Antibody substitutions against a YCII-related domain-containing protein

The target was a YCII-related domain-containing protein from Pseudomonadota: MKYYLCKYIPPRADFLPTMSSDERTWMQQHGAYMDDLLEKGVIVAHGPVMDPAGGYGVSLYQIADDGDIAAYTSQDPIVKNGAGHYEHYPMLQLHSRG

The starting antibody Fv, numbered sequentially along each chain, was: VH: EVQLQESGPSLVKPSQTLSLTCSVTGDSLTSKYVSWIRKFPGNKLEYMGYIAYYDETFYHPSLKSRISITRDTSKNQHYLQLSSVTTEDTATYYCANGALQYWGEGTLVTVSA VL: DIVLTQSPATLSVTPGDSVSLSCRASQSVSSFLHWYQQKSHESPRLLIKYASTRVSGIPSRFSGSGSGTDFTLSINSVETEDFGMYFCQQDLTAPETFGGGTKLEIK

Predicted starting complex, target first:
């Protein structure tokens, strides 16, 4: 297994308070995608981070050694619709309640 | 708002490499995520793969050994290469954005001896 | 791979009829199921995204329903421009897959 911290970066700093109706739909489907990955055990946790410099999303991945992290994050509806991007940070280990 | 157009040869011989170009105009964020899809005779659609933000790629597992998707951001062009083609690769090839909402017109490629 | 099975394979109707097209997934795709129309010599056109959200500019006679594994595209009062192929597509689980299509043709 290998592990990643993935950071979803919105397209602009004031994204959450200024979302259009389309952007709100994509955010809802982003949540559904994350919940599906959580149920499948691909991620162990996810959630939004409040940062005064601009909010972002975080998710903690555990994938097969031959897996491609970008394959998971590029399938996120919010990325596919052009509403932000991900940064992927390899983790040395990940401890979770499971 | 986003326009895509495929171009390339319409006839390719078996064992050669199929090379196609997708020219993209419009919104810069959606133009950086391009998918390739093909439609076989008999109306079967196959998702081939994509290139996305920061040049991340995905290739369908059945094509992974033969496919390459690249781009030149200075020209707003994306490239599909499929090596070692057979007659089974005869299809109409499309490029589209990541959400498959905006599609090119498609280009028929025939693989024939 | 998630298999999407569309039925019927062909649907012959008269303009003005109302029809329903079925798409079944081999495992849950949640709401990540999309519907396309493709007429002869044209590119696919996205009609419905995320099972039930009609794309801007698509006539209101088109509607989608379902979640999980069973999905329906409904066309209320078919018009002559509606004849052609209809495909469902899922993008929850890679690789993304399409159904085999339903041909809507004039009787």
């Amino acid at each position: 297994m290998k592990y990643y911290l993935c950071k979803y970066i919105p397209p602009r700093a004031d994204f959450l308070p200024t979302m259009s109706s389309d952007e709100r739909t994509w955010m809802q489907q982003h949540g559904a995608y994350m919940d599906d990955l959580l149920e499948k055990g691909v991620i162990v946790a996810h959630g939004p981070v409040m940062d005064p410099a601009g909010g972002y999303g975080v998710s903690l991945y555990q994938i097969a050694d031959d897996g491609d992290i970008a394959a998971y994050t590029s399938q996120d509806p919010i990325v596919k619709n052009g509403a932000g991007h991900y940064e992927h940070y390899p983790m040395l280990q990940l401890h979770s309640r499971g | 708002e986003v326009q895509l157009q495929e171009s390339g040869p319409s006839l390719v011989k078996p064992s050669q490499t199929l090379s196609l170009t997708c020219s993209v105009t419009g919104d810069s964020l959606t133009s950086k995520y391009v998918s390739w899809i093909r439609k076989f005779p008999g109306n079967k659609l196959e998702y081939m793969g994509y290139i996305a933000y920061y040049d991340e790629t995905f290739y369908h597992p059945s094509l992974k050994s033969r496919i390459s998707i690249t781009r030149d951001t200075s020209k707003n062009q994306h490239y599909l290469q499929l090596s070692s083609v057979t007659t089974e690769d005869t299809a109409t090839y499309y490029c589209a954005n990541g959400a498959l909402q905006y599609w090119g017109e498609g280009t028929l490629v025939t693989v024939s001896a | 791979d998630i298999v999407l099975t569309q039925s019927p394979a062909t649907l012959s109707v008269t303009p003005g009829d109302s029809v329903s097209l079925s798409c079944r997934a081999s495992q849950s795709v949640s709401s990540f199921l999309h519907w396309y129309q493709q007429k002869s010599h044209e590119s696919p056109r996205l009609l419905i995204k995320y099972a039930s959200t009609r794309v801007s500019g698509i006539p209101s006679r088109f509607s989608g329903s379902g979640s999980g594994t069973d999905f329906t595209l409904s066309i209320n009062s078919v018009e002559t421009e509606d004849f052609g192929m209809y495909f469902c597509q899922q993008d929850l689980t890679a690789p993304e897959t399409f159904g085999g299509g339903t041909k809507l043709e004039i009787k």

All structures and outcomes here were computed, and none was checked by experiment.

The first variant, light-chain F32V + L92R, made the modelled interaction much weaker. F32 had rested against the target's A32, Y33 and P77, and L92 against its Y33 and D36. No reliable pose emerged, but shrinking a ring and adding a charge may have disrupted this largely nonpolar patch. The starting sequence remained the working design.

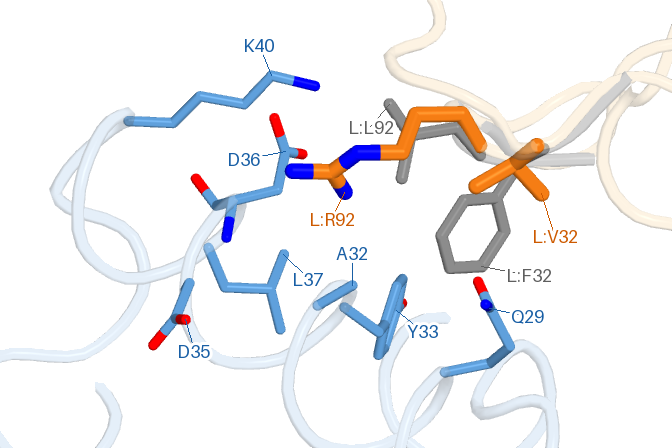
Light-chain F32V + L92R overlaid on the earlier pose near target A32, Y33 and D36, with old side chains gray, new ones orange and target residues blue. Each close-up shows one of several predicted models, with close polar atoms joined by dashes; the discussion ignores those that don't recur across predictions.

Heavy-chain Y50I + Y54L with light-chain D91W also weakened the modelled interaction greatly. The two tyrosines had packed on target S74 and H85, with Y54 hydrogen bonding to the histidine, while D91 had formed a salt bridge with target K80. Tryptophan cannot replace that charge pairing, though with three changes and an uncertain pose the cause stayed open.

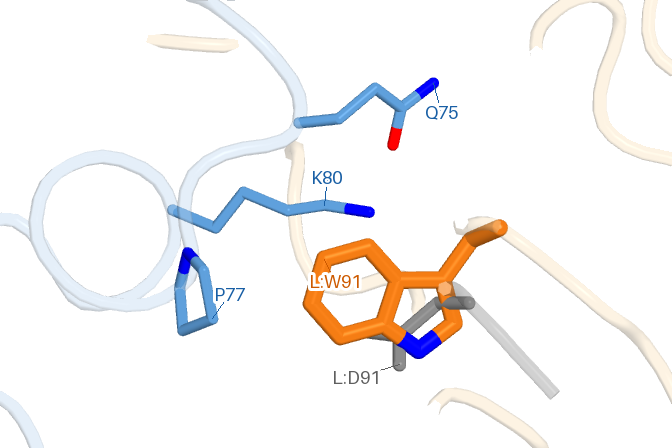
Light-chain D91W near target Q75, P77 and K80.

With heavy-chain Y33F and light-chain F32Y + L92Y, the modelled interaction was again far weaker. Heavy-chain Y33 had hydrogen bonded to the backbone of target S74 and packed on S74, V79 and K80. Phenylalanine lacks the hydroxyl for that bond, and the larger light-chain residues may have crowded their patch. There was no dependable pose to tell these effects apart.

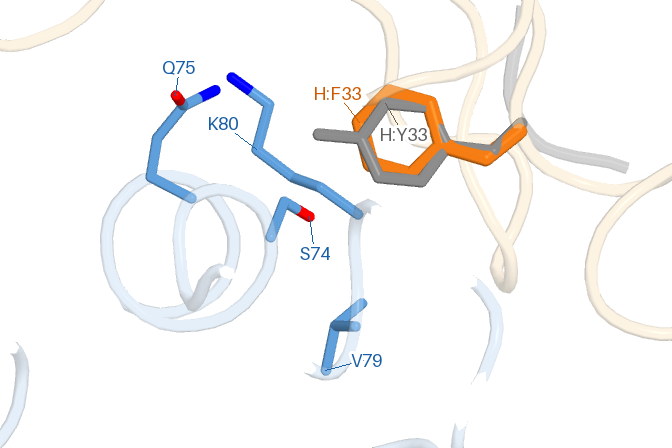
Heavy-chain Y33F near target S74, Q75, V79 and K80.

Heavy-chain Y53T with light-chain A94L strengthened the modelled interaction and became the working design. Threonine gave up the tyrosine's packing on target H85, while leucine packed on target Q75, which alanine had only grazed. The longer nonpolar side chain plausibly filled unused space, although neither substitution was tested alone.

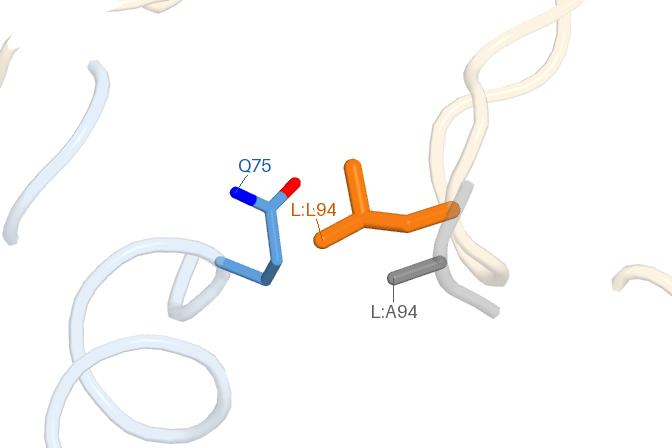
Light-chain A94L beside target Q75.

Heavy-chain E56R left the modelled interaction about the same. Glutamate had packed on target A70 and hydrogen bonded to S74. Arginine kept A70 and reached a target strand, packing on H88 and hydrogen bonding to both H88 and the Y86 backbone. These new contacts brought no clear gain, and the substitution was set aside.

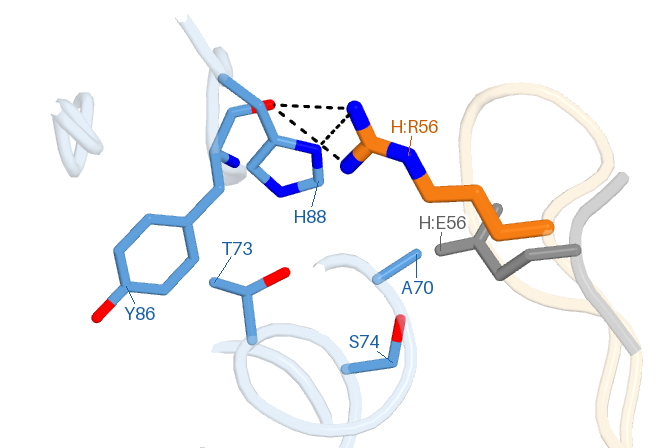
Heavy-chain E56R among target A70, S74, Y86 and H88.

Next came heavy-chain Y33H + Y54W + G98L, and the modelled interaction weakened sharply. In the working design, heavy-chain Y33 hydrogen bonded to target Q75 as well as the S74 backbone, Y54 lay against target H85, and G98 just brushed target K80. Histidine may have been too short for those bonds, or the other replacements too bulky, but the variant could not be placed with confidence.

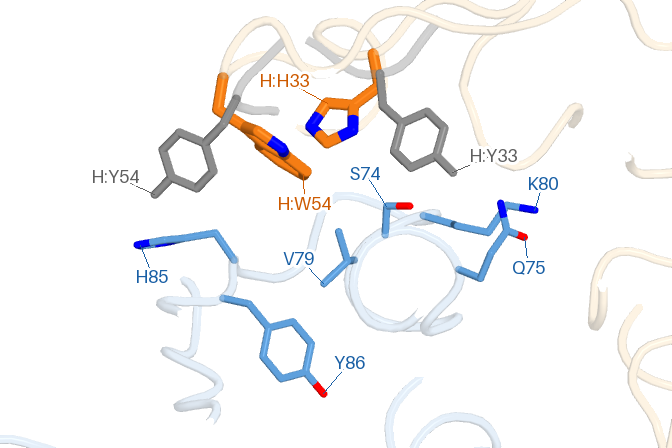
Heavy-chain Y33H + Y54W near target S74, Q75, K80 and H85.

Heavy-chain Y33W on its own made the modelled interaction much weaker. Tryptophan still packed on target S74 and V79, but lost both hydrogen bonds and the contact with K80. Heavy-chain E56 also let go of target S74, and light-chain L92 of target D36, which gained a hydrogen bond from light-chain S30. An aromatic ring was apparently not enough here: the site seemed to need tyrosine's shape and hydroxyl together.

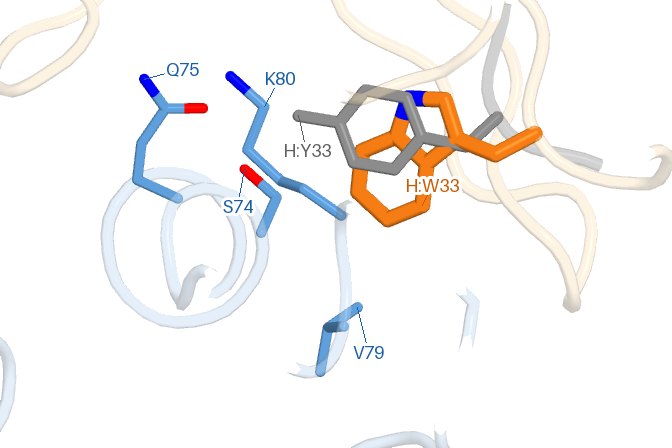
Heavy-chain Y33W against target S74, Q75, V79 and K80.

The modelled interaction was weaker with heavy-chain Y50L and light-chain T93D. Leucine scarcely reached target S74, where the tyrosine had packed. Aspartate formed a salt bridge with target K40, which threonine had hardly touched, but also sat near the like-charged target D36. Heavy-chain Y33 lost its S74 backbone bond and K80 packing, while heavy-chain E56 switched from target S74 to H88 and F58 met target A71. Either lost packing or charge repulsion could have contributed.

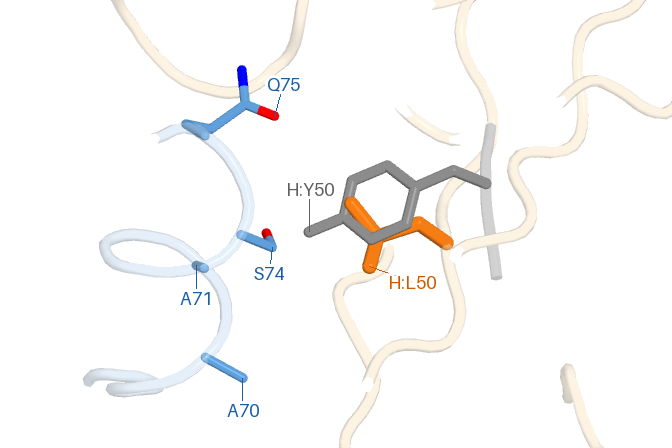
Heavy-chain Y50L near target A70, A71, S74 and Q75.

Combining heavy-chain A99V with light-chain Y50K + D91T gave a far weaker modelled interaction. A99 had made a backbone-to-backbone hydrogen bond with target K80, and D91 a salt bridge with the same lysine. Light-chain Y50 had packed on target Q29 and P77 and hydrogen bonded to N81. The variant removed a charge partner and an aromatic surface at once, and yielded no trustworthy pose.

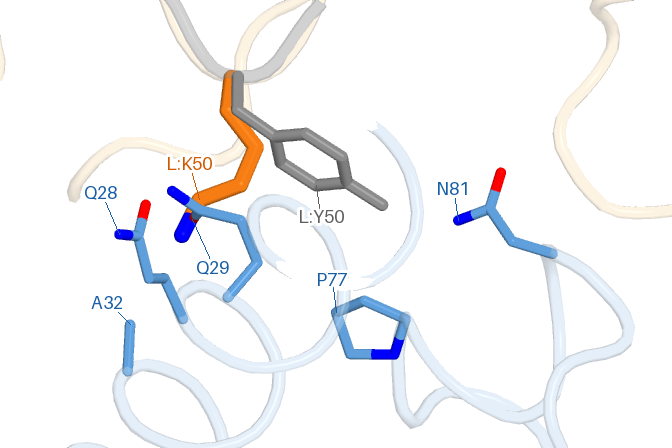
Light-chain Y50K overlaid on the earlier pose near target Q29, P77 and N81.

Heavy-chain G98R with light-chain D91F likewise left the modelled interaction much weaker. This put a large positive residue where glycine had skimmed target K80, and removed an acidic partner of that lysine. The pose was unresolved, so repulsion and crowding remained conjectures. Each replacement of D91 had accompanied a large loss, though always alongside other changes.

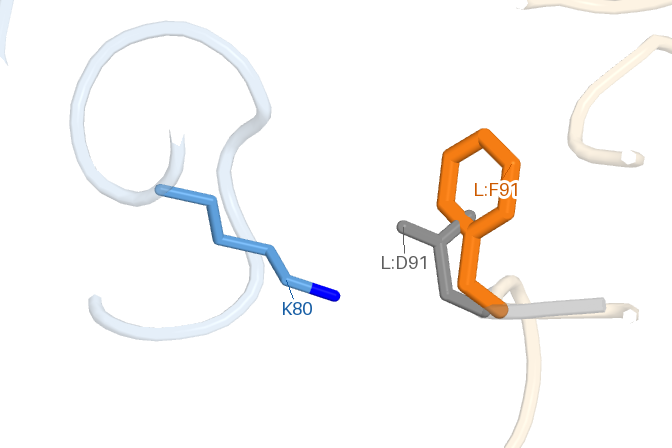
Light-chain D91F overlaid on the earlier pose beside target K80.

For heavy-chain Y33F + Y50G with light-chain T93R, the modelled interaction weakened substantially. Phenylalanine packed on target V79 and K80 but made neither of the tyrosine's hydrogen bonds, and glycine lost hold of target S74. Arginine paired with target D36 but lay near the positive K40, mirroring aspartate's conflict. Heavy-chain E56 lost its S74 bond too, and new packing by heavy-chain F58 on target S74 and light-chain E96 on target Q75 evidently did not compensate.

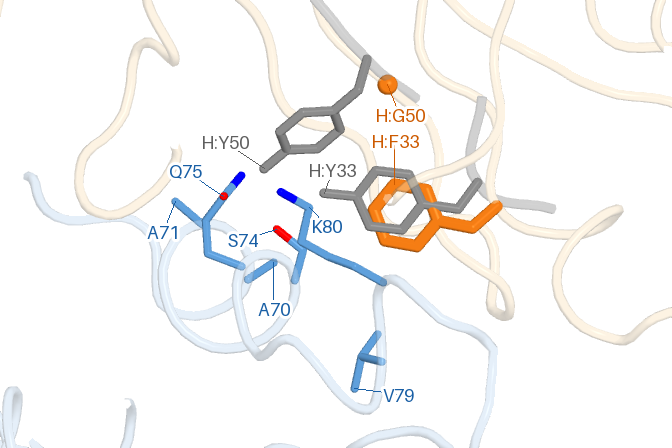
Heavy-chain Y33F + Y50G near target S74, Q75, V79 and K80.

Light-chain Y50F made little difference to the modelled interaction and was not kept. The ring still packed on target Q29 and P77, while the hydrogen bond to N81 disappeared. This tyrosine's hydroxyl therefore seemed dispensable.

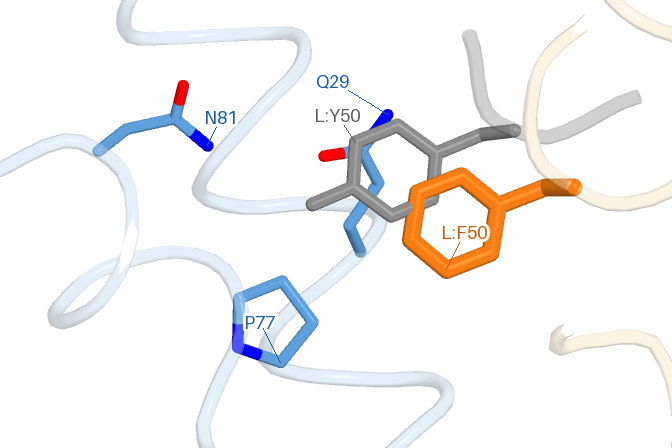
Light-chain Y50F beside target Q29, P77 and N81.

The modelled interaction grew stronger with heavy-chain T30A + T53Y + E56R, which became the working design. Alanine dropped a marginal contact with target G82, the restored tyrosine packed on target H85, and arginine again traded the S74 bond for contacts with target Y86 and H88. Since E56R alone had changed little, the gain probably involved the other substitutions, perhaps through tyrosine and arginine engaging the same strand.

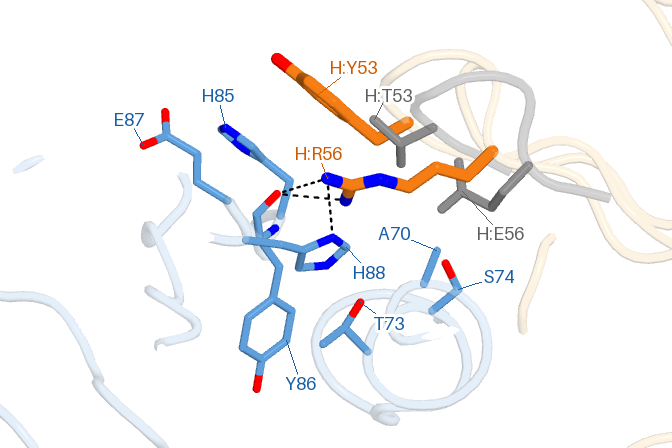
Heavy-chain E56R + T53Y near target A70, H85, Y86 and H88.

Heavy-chain Y54K strengthened the modelled interaction further and was carried forward. Tyrosine had packed on target H85, whereas lysine formed a salt bridge with target E87. The neighbouring heavy-chain Y53 also gained hydrogen bonds to H85 and E87. A flexible, positive side chain appeared to suit this acidic spot and may have given Y53 room to settle.

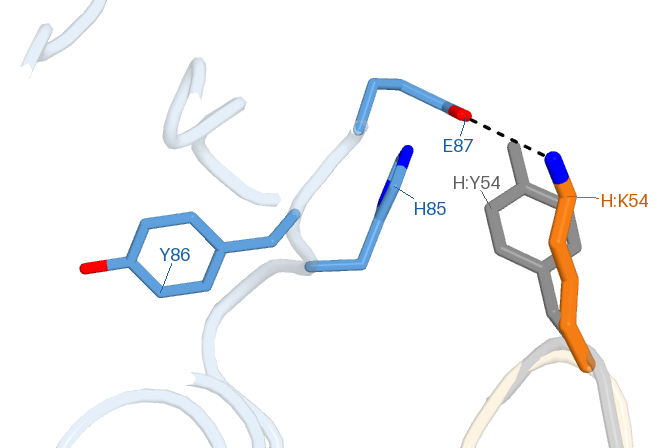
Heavy-chain Y54K near target H85, Y86 and E87.

After light-chain L92I, the modelled interaction was essentially unchanged, so leucine stayed. Isoleucine retained the packing on target Y33 but lost that on D36, suggesting that the latter mattered little.

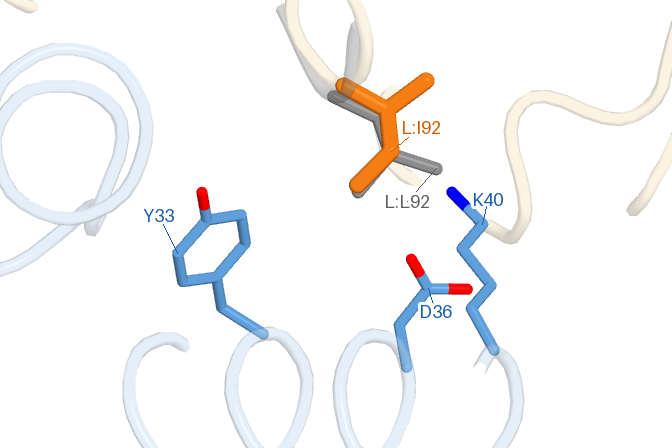
Light-chain L92I near target Y33, D36 and K40.

The best design overall carried heavy-chain T30A + Y54K + E56R and light-chain A94L. Its modelled interaction was much stronger than the starting one, with a confidently predicted interface: VH: EVQLQESGPSLVKPSQTLSLTCSVTGDSLASKYVSWIRKFPGNKLEYMGYIAYKDRTFYHPSLKSRISITRDTSKNQHYLQLSSVTTEDTATYYCANGALQYWGEGTLVTVSA VL: DIVLTQSPATLSVTPGDSVSLSCRASQSVSSFLHWYQQKSHESPRLLIKYASTRVSGIPSRFSGSGSGTDFTLSINSVETEDFGMYFCQQDLTLPETFGGGTKLEIK

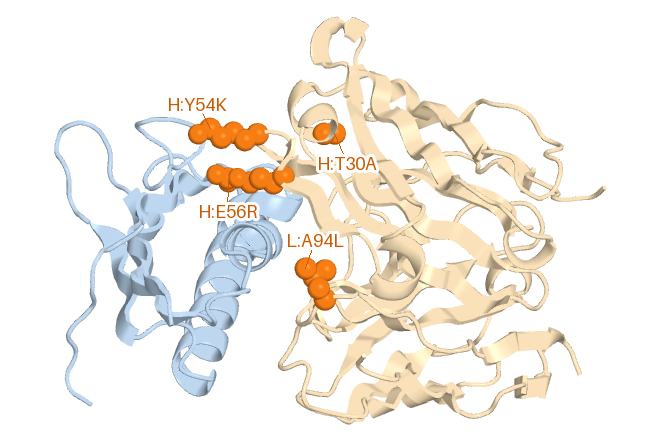
The final complex, with the target pale blue, the binder pale orange and side chains that differ from the start as orange spheres.

For this target, the predictions favored tyrosine at heavy-chain 33, bonding to the target's S74 backbone and packing on V79 and K80, with heavy-chain Y50 also covering S74. Target K80 was held by the acidic light-chain D91 and E96 and the backbone of heavy-chain A99. Along the target's H85 to H88 strand, the preferred set was heavy-chain Y53, K54 and R56, with the clearest evidence for lysine opposite E87. The light chain supplied nonpolar packing: F32 on target A32, Y33 and P77, a ring at 50, leucine or isoleucine at 92, and leucine at 94 against target A71 and Q75.

The predictions argued most directly against replacing heavy-chain Y33, even with another aromatic residue. On evidence from combined substitutions only, they also disfavored removing light-chain D91, shrinking heavy-chain Y50, enlarging heavy-chain G98, and placing either charge at light-chain 93, between the target's oppositely charged D36 and K40.